# Reading a nanobody's interface with a DUF3168 protein

The starting design is a 123-residue nanobody lying across the strands of its target, a DUF3168 domain-containing protein from Bacteroides thetaiotaomicron.

Target sequence: MSHYEASKEIRGVLLDDASIMEAVGDNVFPLVADEGTEGDYITLQRDGFIQDTTKMGVARRDPYVYVCVVSADSQRSQDIAGLVVKALEGRYTDPEMEIRLEDDTEEYEAGKYIQVMKFLVRL

Starting nanobody: QLQLVESGGGLVQAGGSLRLSCTASGFSKTMGWFRQGPGKEREFVASIYVPVDLMYYADSVKGRFTISRDNAKNTLYLQMNSLKSEDTAVYYCAAVDRFLLFGDLPPENFDYWGKGTRVTVSS

Structure prediction before any mutation:
């Protein structure tokens, strides 16, 4: 899998998760939410990567994918972020990848509570 | 009040590279670079959301410019590679103590500004 595809794969995992679907439905968007979106939602953005080199000079690029949970309710933003971590963290076989949360922070902006989560995708 | 001082501007040939620095009295949550070319309005170049290093780039510079920071020196950088004549501008360091959602990156969303440093790209 190319590291350029990591956001697409993570979006697929979230949309296939029953708890995420119950919490936000189809409100899982690349970069920005659709205009007029109602309720809580999730956005994704790939940004940056870690590069590994072997003795053979082969480089591996492990991308970061940032996942933002946006809610007007503080507790819901935290609860949904927990569901996101539970849905994403682990080892996968199709495609082969490992997803790990590396950092997060909580923000409040324009009446919204936002959980900003930084995931590393090891390919 | 946050103090921002840019440096590193100068004359460079097209295809060349230049690194701009912005020394800050402290980092806000979002730090960024803007530029203003002759007869043009100030436009977004790049930003970084400091708590987790989430970065945004204008399409015109993506792949050529890299924003980064050094916490120990309270310094924001803009590495500019593959410079073009259209990159000729006064470059400004900017800051705002907010997370900017949905590409809310216009100049009016930033509260603190440096005086700018001039970059001239000759053919």
């Amino acid at each position: 899998m190319s590291h350029y595809e990591a956001s697409k794969e993570i979006r697929g995992v979230l949309l296939d998760d029953a708890s995420i679907m119950e919490a936000v439905g189809d409100n899982v968007f690349p970069l920005v939410a659709d205009e007029g979106t109602e309720g809580d939602y999730i956005t994704l953005q790939r940004d940056g990567f870690i590069q590994d080199t072997t003795k053979m000079g082969v480089a591996r690029r492990d991308p970061y994918v940032y996942v933002c949970v946006v809610s007007a309710d503080s507790q819901r933003s935290q609860d949904i972020a927990g569901l996101v971590v539970k849905a994403l963290e682990g080892r996968y076989t199709d495609p082969e990848m490992e997803i790990r949360l590396e950092d997060d922070t909580e923000e409040y902006e324009a009446g919204k509570y936002i959980q900003v989560m930084k995931f590393l995708v090891r390919l | 009040q946050l103090q921002l001082v840019e440096s590193g501007g100068g004359l460079v040939q097209a295809g060349g590279s230049l690194r701009l620095s912005c020394t800050a009295s402290g980092f806000s949550k979002t730090m960024g670079w803007f530029r203003q070319g002759p007869g043009k309005e100030r436009e977004f170049v790049a930003s970084i959301y400091v708590p987790v290093d989430l970065m945004y780039y204008a399409d015109s510079v993506k792949g050529r410019f890299t924003i980064s920071r050094d916490n120990a020196k309270n310094t924001l950088y803009l590495q500019m590679n593959s410079l073009k004549s259209e990159d000729t501008a006064v470059y400004y360091c900017a800051a705002v103590d907010r997370f900017l959602l949905f590409g809310d990156l216009p100049p009016e969303n930033f509260d603190y500004w440096g005086k700018g440093t001039r970059v001239t790209v000759s053919s």

Numbering runs sequentially along each chain, not by an antibody scheme. The binder's CDR2 loop forms backbone hydrogen bonds with target Q45, D47 and Y66, while its CDR3 rests F99 against target E107, I114 and V116. Binder K29 and R98 form salt bridges with target E107 and E109, respectively.

Every structure, gain and loss here is a computational estimate, not a measurement. Each variant is made from, and compared with, the best design so far, called the template. Swaps always name binder residues.

## The CDR2 backbone and CDR3 side chains

Q: D53 bonds through its backbone to target Y66, and R98 pairs with target E109. Is D53→E/R98→Y tolerated without loss of affinity?

A: No, predicted affinity is lost. The variant finds no reliable placement. Removing the salt bridge may be responsible, though the swaps are not separated.

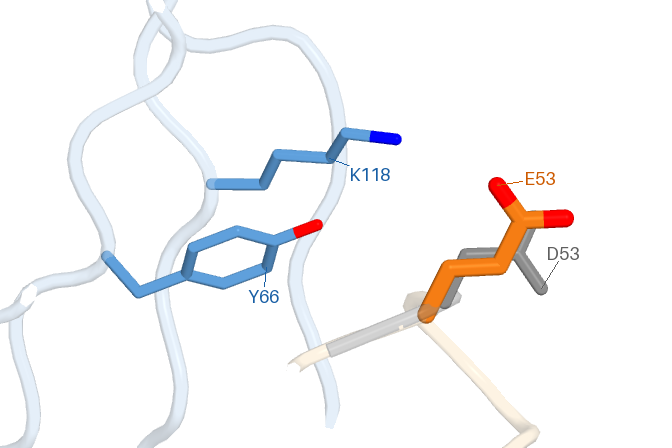
D53→E beside target Y66 and K118, with the old side chain gray, the new one orange and target residues blue. Dashes in these pictures mark polar contacts in a single prediction; the text goes by what most predictions agree on, which may be fewer bonds.

Q: P51 grazes target D103, T105 and E107, while F102 leans on target V32 and Y41. Tighter or looser binding after P51→T/F102→Q?

A: Looser, the model predicts, with no clear docking position. Losing proline's rigidity or the aromatic contact could each explain it.

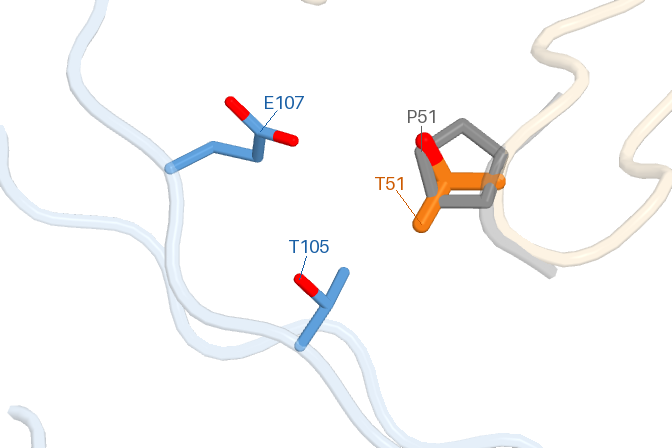
P51→T near target T105 and E107.

## Around target Y66 and V116

Q: V52 touches target Y66, D103 and D104, and L54 touches target D47 and Y66. In the model, does V52→M/L54→M tighten or loosen the complex?

A: It tightens the modelled complex greatly and becomes the template. M52 keeps the backbone bond to target Y66, adds one to K118, and spreads over D103, D104, T105, V116 and K118. M54 meets target Y66 and C68. Long, flexible methionines probably follow this surface better than branched side chains, though neither can be credited alone.

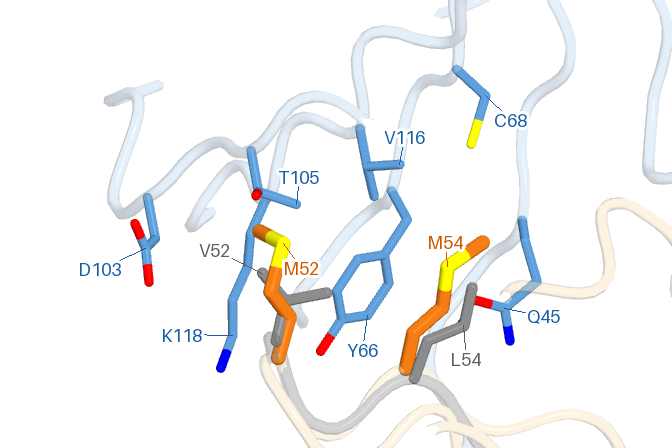
V52→M/L54→M among target Q45, Y66, C68, D103, T105, V116 and K118.

Q: D53 bonds to target Y66, M54 covers target Y66 and C68, and Y56 meets target L31 and Q45. Could you say whether D53→L/M54→H/Y56→M is favourable for binding?

A: No, it is predicted to be strongly unfavourable. No dependable complex emerges. Polar histidine may suit methionine's spot poorly, and the ring at 56 may be missed.

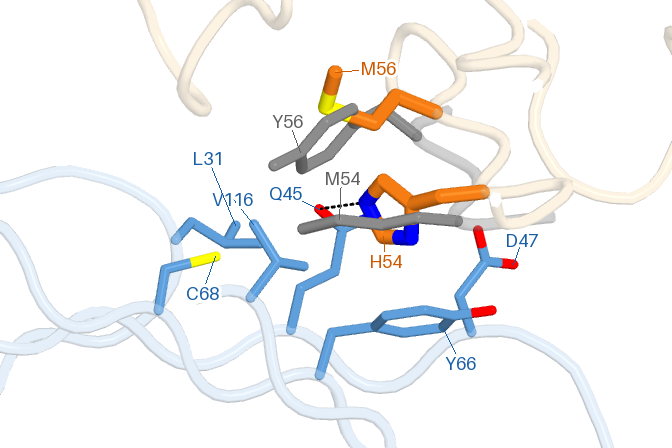
M54→H/Y56→M with target L31, Q45, D47, Y66, C68 and V116.

Q: M52 spans the target from D103 across to K118, and F99 lies on target E107, I114 and V116. Pick the word for binding after M52→V/F99→Y: stronger or weaker?

A: Much weaker, by prediction, and the placement is uncertain. Returning to valine presumably gives up methionine's reach, and tyrosine's hydroxyl may add a cost.

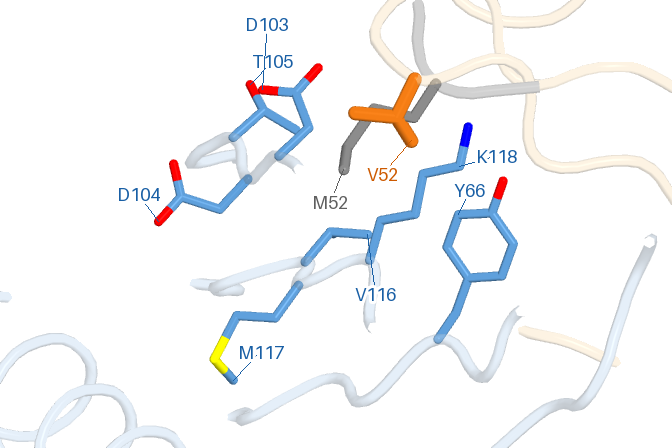
M52→V with target Y66, D103 to T105 and V116 to K118.

## The target's Q45 and V70 patches

Q: M55 has a backbone bond to target Q45, L101 touches target C68, V70 and I114, and F102 touches target V32. Does binding get worse or better with M55→P/L101→F/F102→Y?

A: Better, most likely, and this predicted gain makes it the template. P55 keeps the bond and rests against target D47 and Y66. F101 reaches target V70, E109, K112 and I114, and Y102 shifts to target L31. Proline may steady the loop while the larger ring at 101 covers more surface.

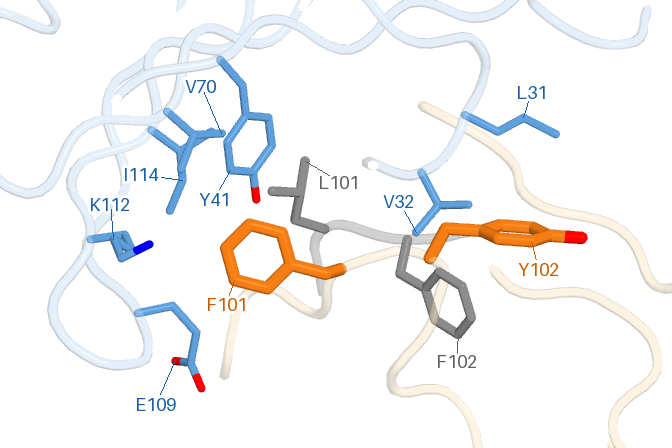
L101→F/F102→Y with target L31, V32, Y41, V70, E109, K112 and I114.

Q: Y56 rests on target Q45, and F101 on target V70, E109, K112 and I114. Is Y56→T/F101→H tolerated without loss of affinity?

A: No, much predicted affinity is lost. T56 only brushes target Q45, and H101 leaves its patch to hydrogen-bond with target T43. That bond apparently cannot repay the lost aromatic contacts.

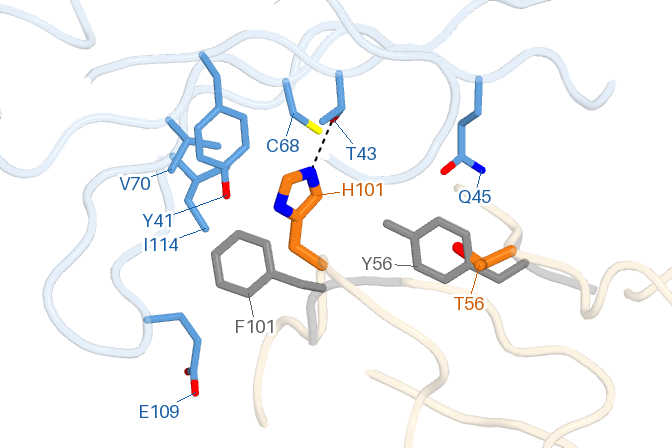
Y56→T/F101→H with target Y41, T43, Q45, C68, V70, E109 and I114.

Q: P55 sits against target D47 and Y66, while V96 has no lasting target contact. Tighter or looser after P55→I/V96→A?

A: Looser, as modelled. I55 retains the backbone bond to target Q45 but trades D47 and Y66 for G48. Proline's fit may be missed, though A96 could also alter CDR3's support.

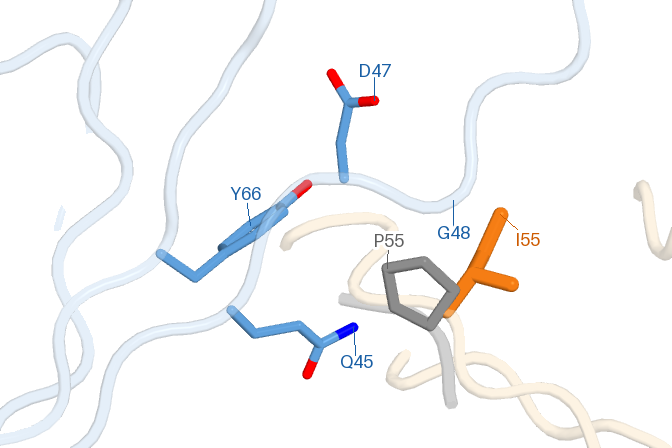
P55→I with target Q45, D47, G48 and Y66.

Q: D53 and P55 make backbone bonds to target Y66 and Q45, respectively, and Y102 touches target L31. Does D53→L/P55→Y/Y102→F tighten or loosen the modelled complex?

A: It loosens it greatly, leaving no trustworthy arrangement. Earlier templates dock with F102, so suspicion falls more on the CDR2 swaps.

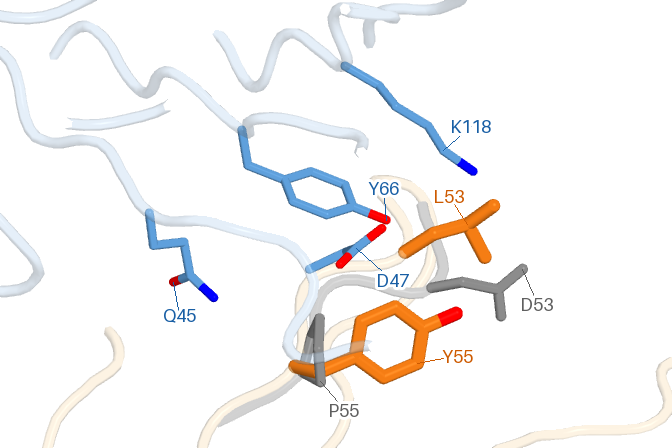
D53→L/P55→Y, overlaid on the template's pose, with target Q45, D47, Y66 and K118.

## Along the target's acidic strand

Q: Y49 hydrogen-bonds to target E107 and touches T105 and V116. M54 contacts target Q45, Y66, C68 and V116, and G103 skims target V32. Could you say whether Y49→K/M54→V/G103→A is favourable?

A: No, the prediction is strongly unfavourable. The model cannot settle on a position. Losing tyrosine's ring and shortening residue 54 plausibly strips contact from the interface's centre.

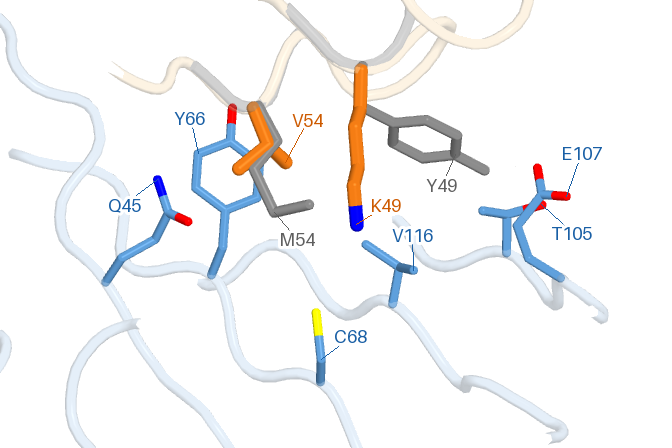
Y49→K/M54→V, overlaid on the template's pose, with target Q45, Y66, C68, T105, E107 and V116.

Q: P55 meets target D47 and Y66, while R98 and F101 both contact target E109. Stronger or weaker binding for P55→Q/R98→M/F101→E?

A: Much weaker in the model, with no convincing pose. Removing a positive charge and adding a negative one near target E109 probably turns attraction into repulsion.

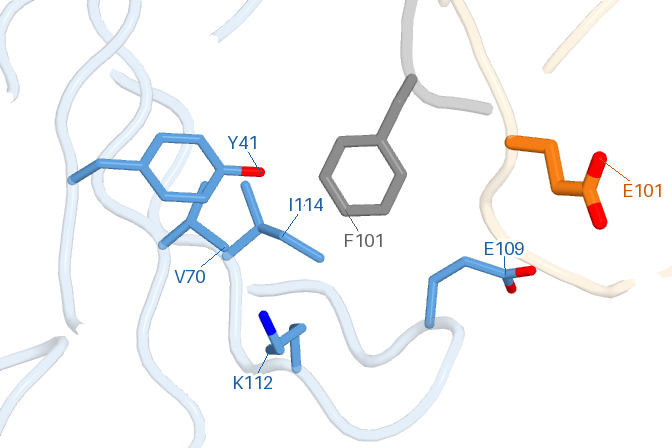
F101→E, overlaid on the template's pose, with target Y41, V70, E109, K112 and I114.

Q: M52 reaches as far as target M117 and K118, M54 reaches target C68 and V116, and G103 lies near target V32. Does binding get worse or better with M52→L/M54→L/G103→D?

A: Worse, most likely, according to the prediction. L52 makes backbone bonds to target Y66 and K118 but no longer nestles against M117 or K118. L54 loses target C68 and V116, and the new aspartate meets nonpolar target V32. Leucine seems to lack the reach, and the charge may be poorly placed.

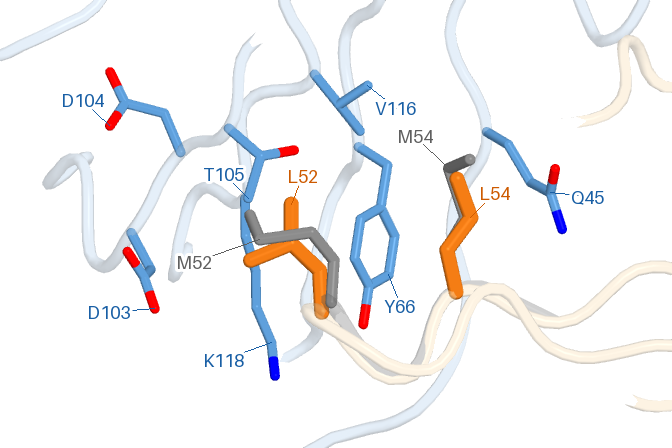
M52→L/M54→L with target Q45, Y66, D103 to T105, V116 and K118.

## The binder's loops and their flanks

Q: D53 has its backbone bond to target Y66, and P106 makes no consistent target contact. Is D53→E/P106→R tolerated without loss of affinity?

A: Yes, and predicted affinity even improves, so this becomes the template. E53 keeps the bond, R106 finds no steady partner, and binder Y56 regains target L31. These contacts do little to explain the gain. They do suggest that R98→Y was the trouble when paired with D53→E, though the template differed then.

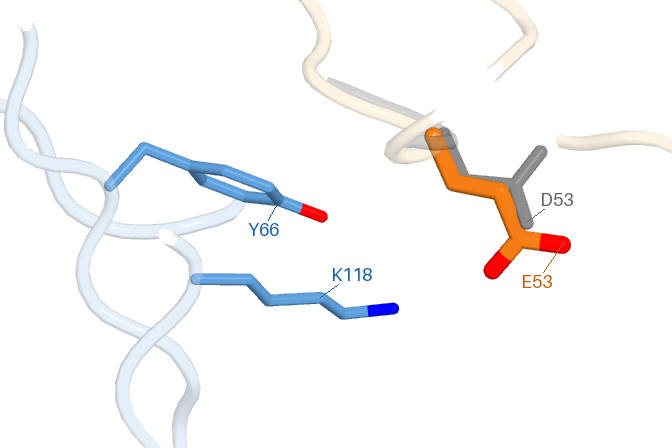
D53→E beside target Y66 and K118.

Q: P51 has no stable target contact, while M52 and P55 make backbone bonds to target Y66 and Q45, respectively. Tighter or looser after P51→K/M52→I/P55→I?

A: Far looser, by prediction. K51 gains a hydrogen bond to target T105 and a salt bridge to E107, yet both backbone bonds vanish. The swaps probably disturb the loop's alignment more than the new polar contacts can offset.

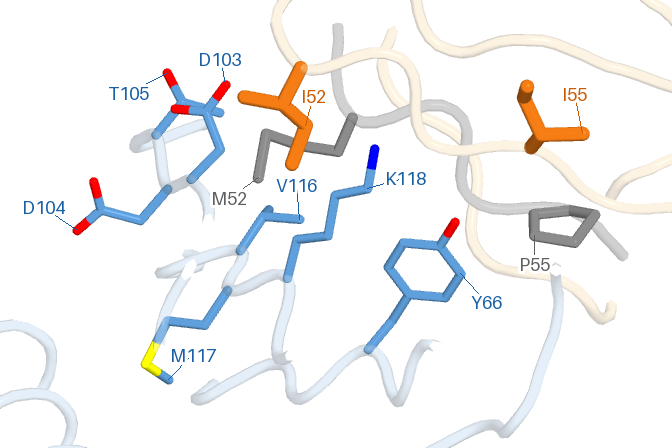
M52→I/P55→I with target Y66, D103 to T105 and V116 to K118.

Q: F99 covers target E107, I114 and V116, and F101 covers target V70, E109, K112 and I114. Does F99→V/F101→M tighten or loosen the modelled complex?

A: It loosens it greatly. V99 touches only target E107 and E109, and M101 only target C68 and I114. Hydrophobicity alone seems insufficient where broad rings lay.

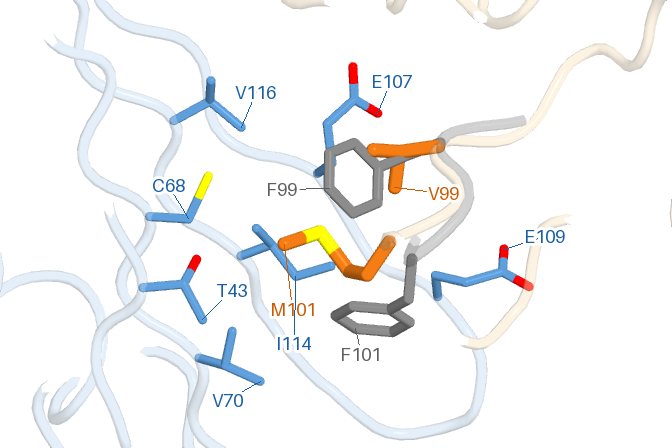
F99→V/F101→M with target T43, C68, V70, E107, E109, I114 and V116.

Q: P51 lacks a steady target partner, and Y56 touches target L31 and Q45. Could you say whether P51→V/Y56→S is favourable?

A: No, it is computed to be strongly unfavourable, and the docking is unresolved. Serine probably cannot fill tyrosine's space, and P51 may help shape the loop.

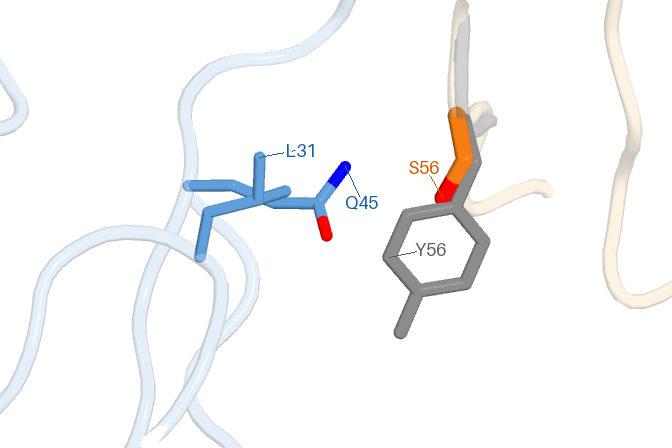
Y56→S, overlaid on the template's pose, with target L31 and Q45.

## The whole interface

The best design carries V52→M/D53→E/L54→M/M55→P/L101→F/F102→Y/P106→R. It is predicted to bind far better than the start, with a confidently modelled interface.

Final nanobody: QLQLVESGGGLVQAGGSLRLSCTASGFSKTMGWFRQGPGKEREFVASIYVPMEMPYYADSVKGRFTISRDNAKNTLYLQMNSLKSEDTAVYYCAAVDRFLFYGDLRPENFDYWGKGTRVTVSS

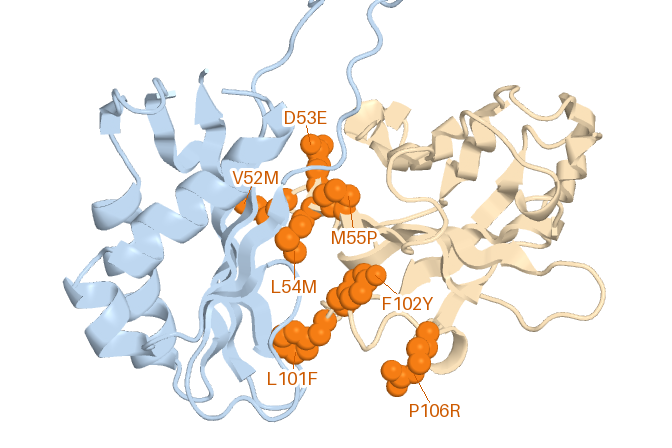
The final complex, with the target pale blue, the binder pale orange and side chains that differ from the start as orange spheres.

The predictions favour a CDR2 whose backbone bonds to target Y66 and Q45, with long, unbranched methionines at 52 and 54 reaching target V116 and a proline at 55. They favour aromatic rings around it: Y49 at target T105 and E107, Y56 and Y102 at target L31, and F99 and F101 around target I114. Positive K29 and R98 complement target E107 and E109.

Because the swaps come in groups, the cautions are inferences. The predictions argue against branched residues at binder positions 52, 54 and 55, replacing P51, removing the interface's rings, placing negative charge near target E109, and trading broad contact or backbone bonds for new polar side-chain contacts.